A nanobody against a putative gene transfer agent protein

A glutamine stands out on the helical face of our target, a putative gene transfer agent protein from Donghicola. Its polar amide, able to both donate and accept hydrogen bonds, lies amid small alanines and greasy side chains, with a lysine and a glutamate along the same helix. The binder is a nanobody, numbered sequentially along its chain, as is the target.

Target sequence: MSYQRAGALQTALFSHLAADSALSALIGDALYDAVPSGTLPETYVMMGEEEAKDAADPLGQDARHDFTLSIVSTAQGFLMAKTVAAAIGQALEIAPVSLTEGRVVWLRFRKAKAQRNSETRQIDLKYRAYLAAN

Starting nanobody: EVQLQASGGGLVQAGGSLRLSCAASRSNDVFLIMGWYRQAPGKQRELVASILGLGLKGYPDSVKGRFAISRDNAENTVYLQMNSLKPEDTAVYYCNTTDADFERFWGQGTQVTVSS

All the structures and binding effects that follow come from computation, and none has been measured.

The glutamine is the target's Gln90. At the start it hydrogen-bonds to the binder's Ser50 and lies against Ile33 and Leu52. To one side, the target's Lys82 meets the binder's Leu32 in CDR1 and Ala100 and Phe102 in CDR3. To the other, the target's Glu93 and Ile94 meet the nanobody framework, and Glu93 also forms a salt bridge with the binder's Arg104. Every change is made in the binder, and each variant is built on the running best and compared with it.

Owing to p.Phe102Asn, the complex is predicted to weaken sharply. In CDR3, the phenylalanine ring rests against the target's Lys82 and Ala85. With asparagine there, the binder has no reliably modelled placement. Lysine has a long hydrocarbon stem beneath its charge, so together with alanine it offers a nonpolar surface, which a short amide probably covers poorly.

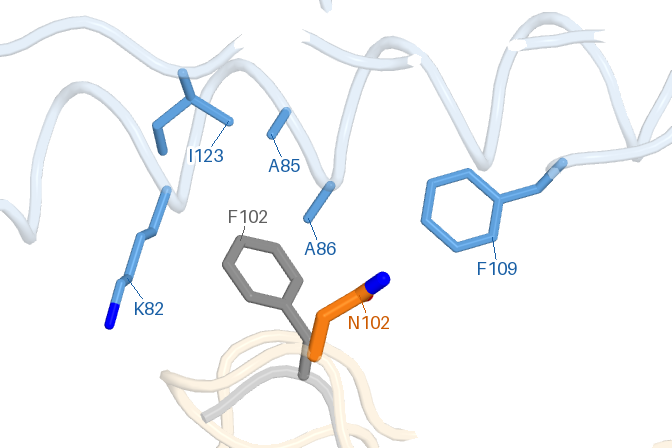
Position 102 in p.Phe102Asn, with the old side chain gray, the new one orange, and the target's Lys82, Ala85, Ala86, Phe109 and Ile123 blue. Throughout, dashed lines are the polar contacts of just the one model drawn; only those that persist from model to model count as bonds in the text.

What happens to predicted binding with p.Leu56Trp is that it stays about where it was. The CDR2 leucine lies against the target's Ala22, Ala25 and Leu26. Tryptophan keeps the alanines, trades Leu26 for Ser21 and adds a backbone hydrogen bond to Gln90, while the binder's Ser50 loses its packing against Gln90. Gains and losses may cancel, and the starting design remains the running best.

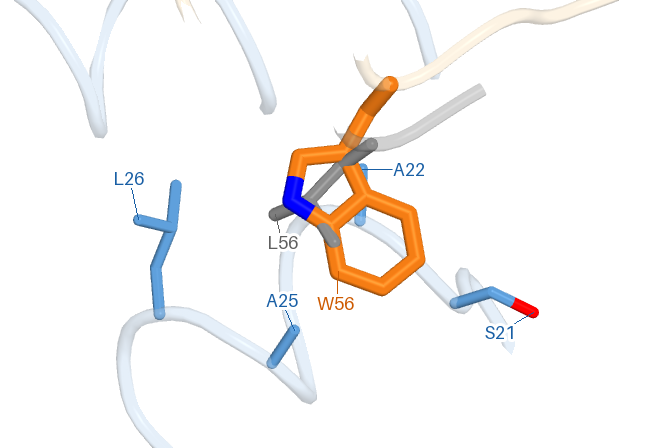
The p.Leu56Trp change beside the target's Ser21, Ala22, Ala25 and Leu26.

Following p.Leu32Thr/p.Gly58Asn, the binder is expected to hold the target much more weakly. Leu32 had leaned on the target's Lys82, while Gly58 in CDR2 only grazed Gln90 and Ile94. The variant cannot be placed with confidence. Threonine offers less hydrocarbon than leucine, and asparagine needs room that glycine does not, so either change could be responsible.

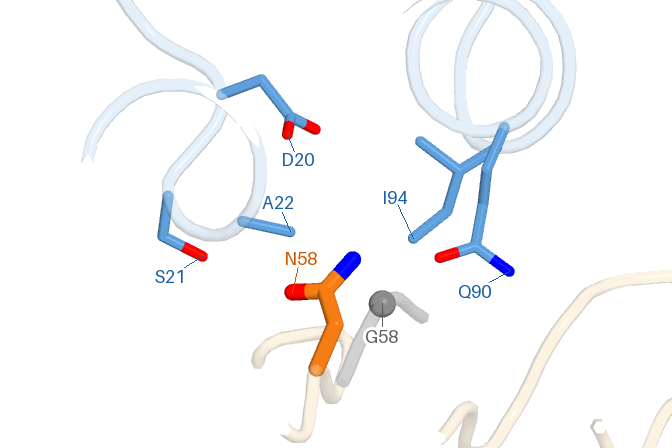
The p.Gly58Asn change with the target's Asp20, Ser21, Ala22, Gln90 and Ile94.

The p.Leu54Phe change seems to hurt predicted binding. Leu54, in CDR2, only brushes the target's Leu26, and phenylalanine leaves the position of the binder uncertain. So faint a contact explains little, although a rigid ring may be harder to accommodate here than leucine.

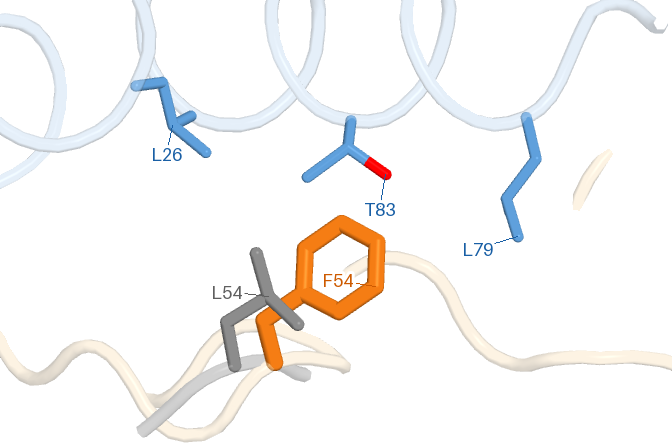
The p.Leu54Phe change near the target's Leu26, Leu79 and Thr83.

Swapped into the running best, p.Phe102Tyr severely impairs modelled binding. The packing against the target's Lys82 and Ala85 gives way to an uncertain complex, though tyrosine adds only a hydroxyl. Both replacements tried here bring in a polar group, suggesting that this spot suits a wholly nonpolar ring. Burying a hydroxyl is costly unless it finds a hydrogen-bond partner.

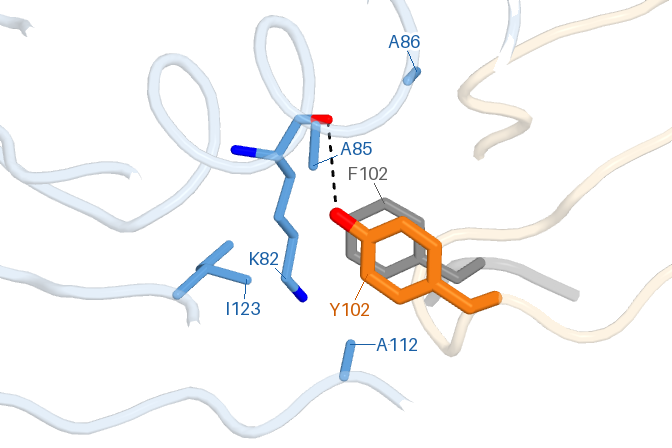
The p.Phe102Tyr change among the target's Lys82, Ala85, Ala86, Ala112 and Ile123.

Owing to p.Asp29Ser, the modelled complex strengthens. Neither aspartate nor serine at this CDR1 position makes lasting contact with the target, so the contacts do not explain the gain. Removing the charge might affect how the loop settles. Ser29 is carried forward in the new running best.

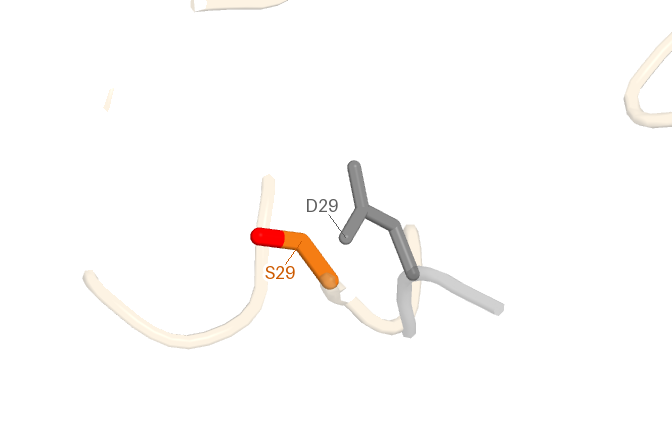
A superposition showing p.Asp29Ser, with no target residue close enough to be drawn.

With p.Leu56Ile, what happens to computed binding is that it drops steeply. Isoleucine meets the same target residues as leucine: Ala22, Ala25 and Leu26. The differences lie elsewhere, as the binder's Leu47 loses the target's Glu93, and the target's Ala86 passes from Leu52 to Leu32. Isoleucine branches right next to the backbone, unlike leucine and tryptophan, and this may shift how the loop sits.

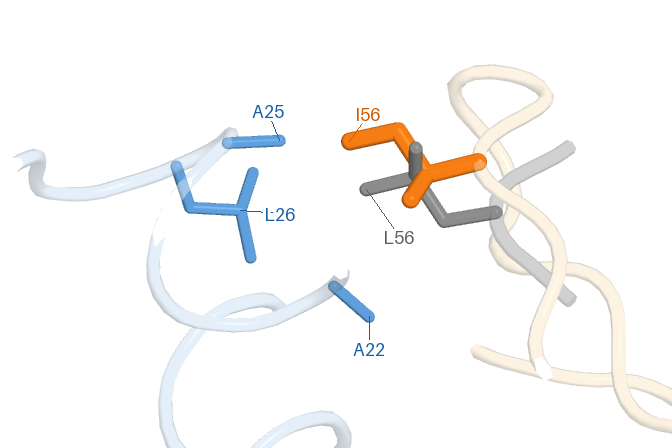
The p.Leu56Ile change against the target's Ala22, Ala25 and Leu26.

Following p.Leu32Ala/p.Leu52Asp, the nanobody is predicted to bind far more weakly. Leu32 had covered the target's Lys82, and Leu52 in CDR2 had covered Ala86, Ala87 and Gln90. No dependable arrangement emerges for the variant. Alanine shortens the reach toward the lysine, and aspartate brings a charge to methyl groups that cannot compensate it. Both are plausible costs, and we cannot separate them.

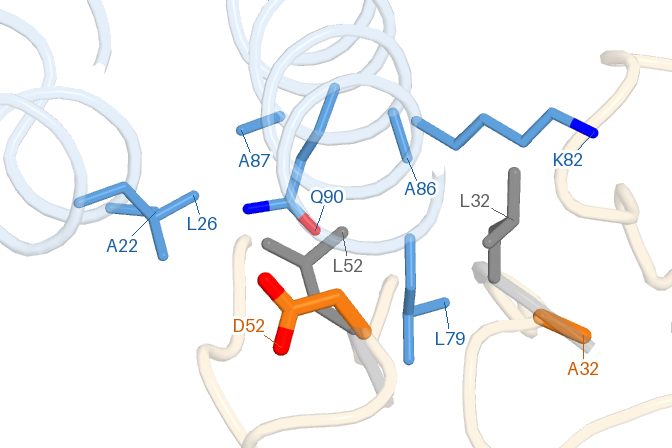
A superposition showing p.Leu32Ala/p.Leu52Asp with the target's Ala22, Leu26, Leu79, Lys82, Ala86, Ala87 and Gln90.

The p.Lys57Glu/p.Ala100Leu pair seems to help in the prediction. In CDR2, Lys57 had skimmed the target's Gln90, and glutamate skims both Gln90 and Ala22. In CDR3, leucine keeps the hydrogen bond that Ala100 made to the target's Lys82, as one would expect of a bond made through the backbone. The contacts scarcely differ, and this variant alone cannot tell us which change matters. Both enter the running best.

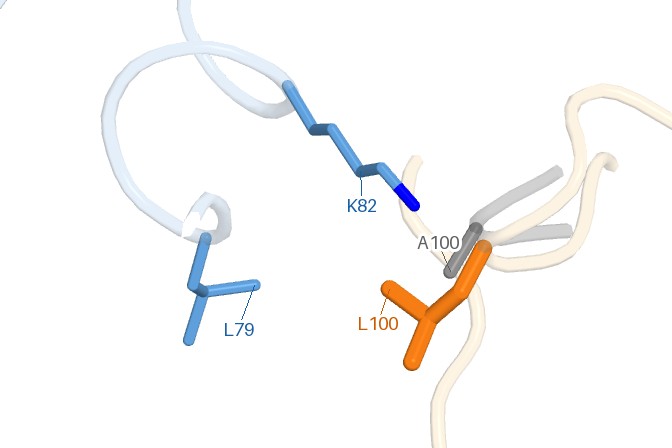
The p.Ala100Leu change beside the target's Leu79 and Lys82.

Swapped into the running best, p.Ser50His greatly impairs predicted binding. Like the CDR2 serine it replaces, histidine hydrogen-bonds to the target's Gln90 and nestles against it. The binder's Pro60 even picks up contact with the target's Ile94. These contacts do not account for the loss, but the larger ring may fit awkwardly in the middle of the interface. Keeping a hydrogen bond does not guarantee a good fit.

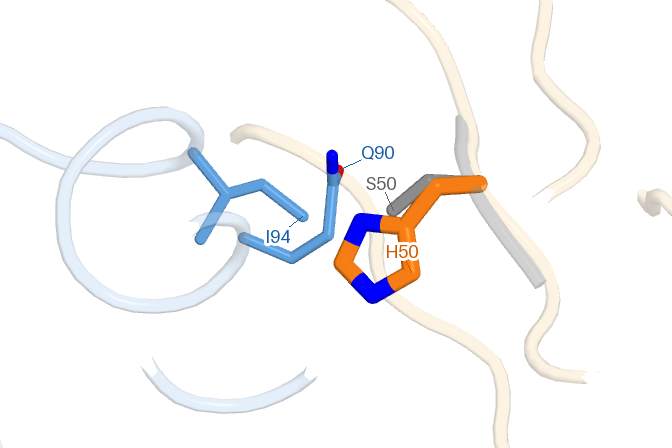
The p.Ser50His change with the target's Gln90 and Ile94.

Owing to p.Leu32Asn/p.Phe102Tyr, the complex is expected to weaken greatly. In the running best, both original residues lie against the target's Lys82, and Phe102 also reaches Ala85 and the strand residue Ala112. With both made more polar, the binder's placement is unresolved. Tyrosine was already very costly alone, so we learn little about Asn32.

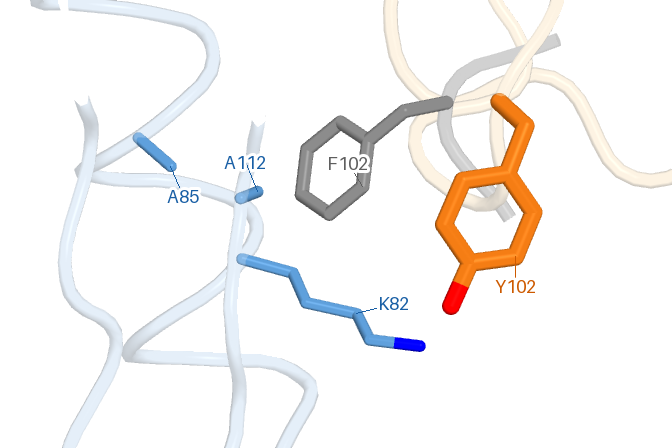
A superposition showing p.Phe102Tyr with the target's Lys82, Ala85 and Ala112.

What happens to modelled binding with p.Tyr59Leu is that it goes up. Tyrosine and leucine at this CDR2 position both make only glancing contact with the target's Ile94. The binder's Ser50 stops packing against the target's Gln90, though their hydrogen bond remains. Nothing in these contacts explains the improvement, which may arise within the nanobody. Leu59 joins the running best.

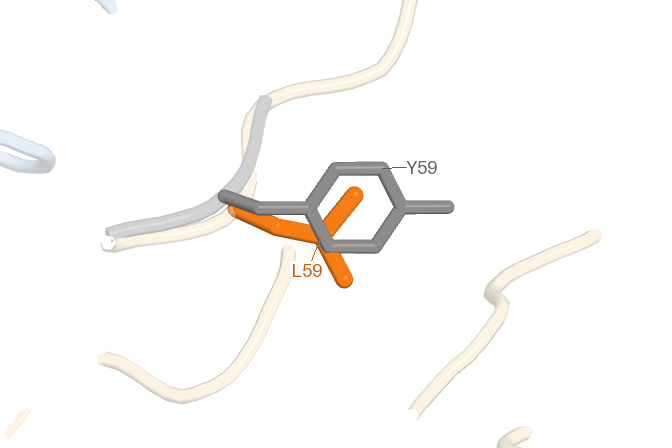
The p.Tyr59Leu change, with no target residue near enough to be drawn.

Following p.Leu32Pro/p.Leu52Ile, the binder is computed to hold the target much more weakly. Proline gives up the contact Leu32 had with the target's Lys82, while isoleucine keeps Ala86 and Ala87 and adds Gln90. Elsewhere, the binder's Leu100 settles against Lys82, Asp101 forms a salt bridge with that lysine, and Arg104 forms one with Glu93. However, the binder's Ile33, Leu56 and Phe102 lose contact with Gln90, Ala25 and Lys82, respectively. The new salt bridges apparently cannot make up for the disturbed packing, and either change could be the cause.

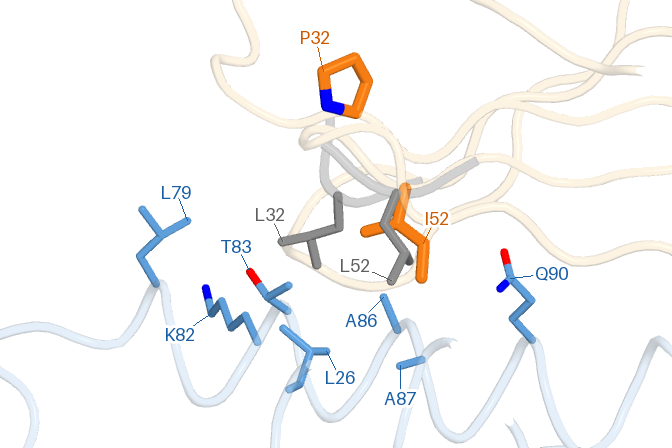
The p.Leu32Pro/p.Leu52Ile changes with the target's Leu26, Leu79, Lys82, Thr83, Ala86, Ala87 and Gln90.

The p.Ser29Leu/p.Leu52Ser pair seems to hurt predicted binding badly. Ser29 had no persistent partner on the target, whereas Leu52 lay over Ala86 and Ala87, and the variant has no trustworthy placement. A small polar serine would leave those alanines poorly covered, but an indirect effect of Leu29 cannot be excluded.

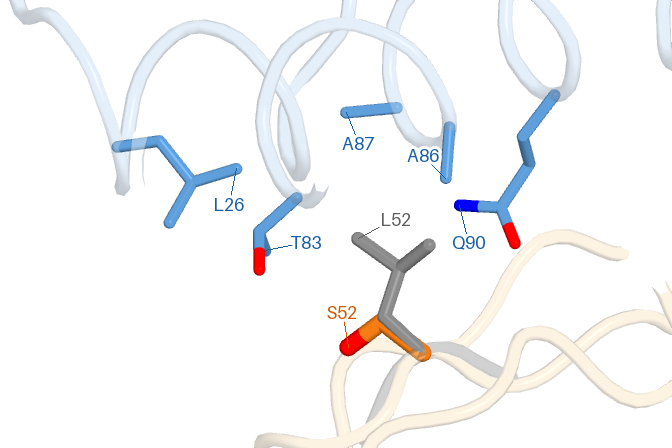
A superposition showing p.Leu52Ser with the target's Leu26, Thr83, Ala86, Ala87 and Gln90.

Swapped into the running best, p.Glu57Lys does not appreciably alter predicted binding. Either side chain merely brushes the target's Ala22 and Gln90, so charge here appears to matter little. Because this undoes half of the earlier p.Lys57Glu/p.Ala100Leu pair, it points to Leu100 as the likelier source of that gain. The running best keeps Glu57.

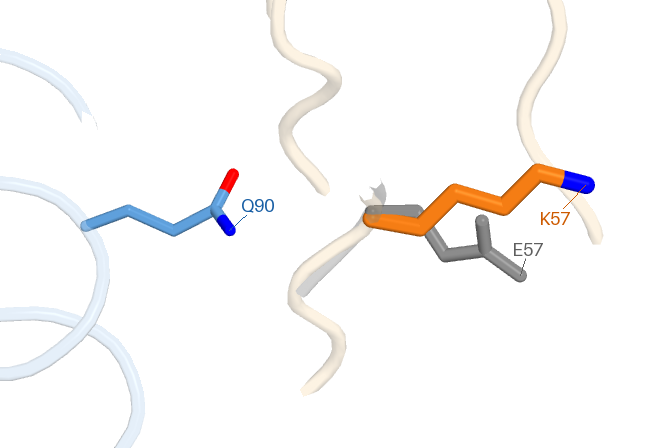
The p.Glu57Lys change near the target's Gln90.

Owing to p.Leu56Ile, now in the updated running best, the predicted complex weakens, though less drastically than before. Isoleucine retains the target's Ala22 and Leu26 but loses Ala25. Since tryptophan was tolerated here, the difficulty is probably the shape of isoleucine near the backbone rather than bulk.

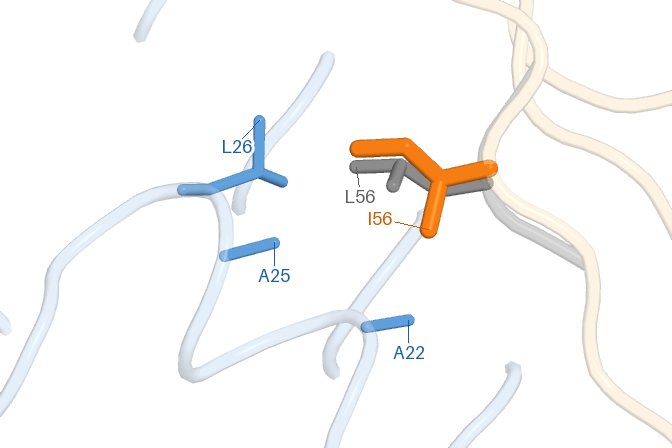
The p.Leu56Ile change with the target's Ala22, Ala25 and Leu26.

The best design overall carries p.Asp29Ser/p.Lys57Glu/p.Tyr59Leu/p.Ala100Leu. It is predicted to bind far better than the starting nanobody, and its interface is modelled with confidence.

Final nanobody: EVQLQASGGGLVQAGGSLRLSCAASRSNSVFLIMGWYRQAPGKQRELVASILGLGLEGLPDSVKGRFAISRDNAENTVYLQMNSLKPEDTAVYYCNTTDLDFERFWGQGTQVTVSS

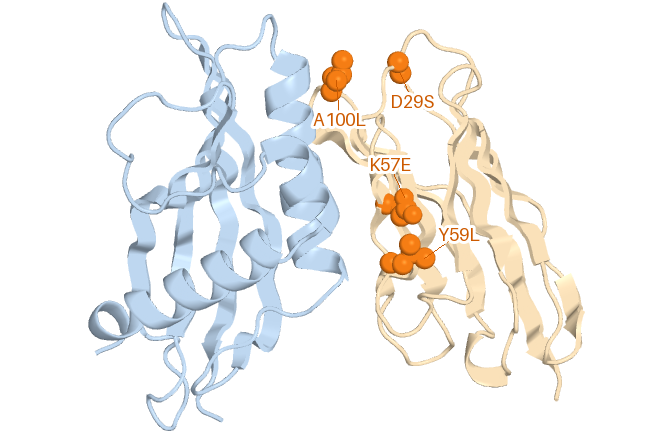
The whole final complex, with the target pale blue, the binder pale orange and the side chains that differ from the start as orange spheres.

What does this target want from a binder? The predictions favor nonpolar cover for its helical face. The binder's Phe102 spans the target's Lys82, Ala85 and Ala112, with Leu32 also against the lysine and Leu100 bonding to it through the backbone. Leu52 covers the target's Ala86 and Ala87, and Leu56 covers Ala22, Ala25 and Leu26. The case for leucine at 32 and 52 is less direct, since neither was changed alone.

At the target's Gln90, the predictions favor a small hydrogen-bonding partner, Ser50, with Ile33 alongside. The framework's Tyr37 hydrogen-bonds to the target's Glu93, and Leu47 lies against Glu93 and Ile94, although neither binder residue was varied. Around this core, serine is favored at binder position 29 and leucine at 59, while 57 accepts either charge.

The changes to avoid, on these predictions, are polar groups at 102, histidine at 50, isoleucine at 56, phenylalanine at 54 and, more tentatively, smaller or more polar residues at 32 and 52. The favored course is to preserve the central packing and adjust the positions around it.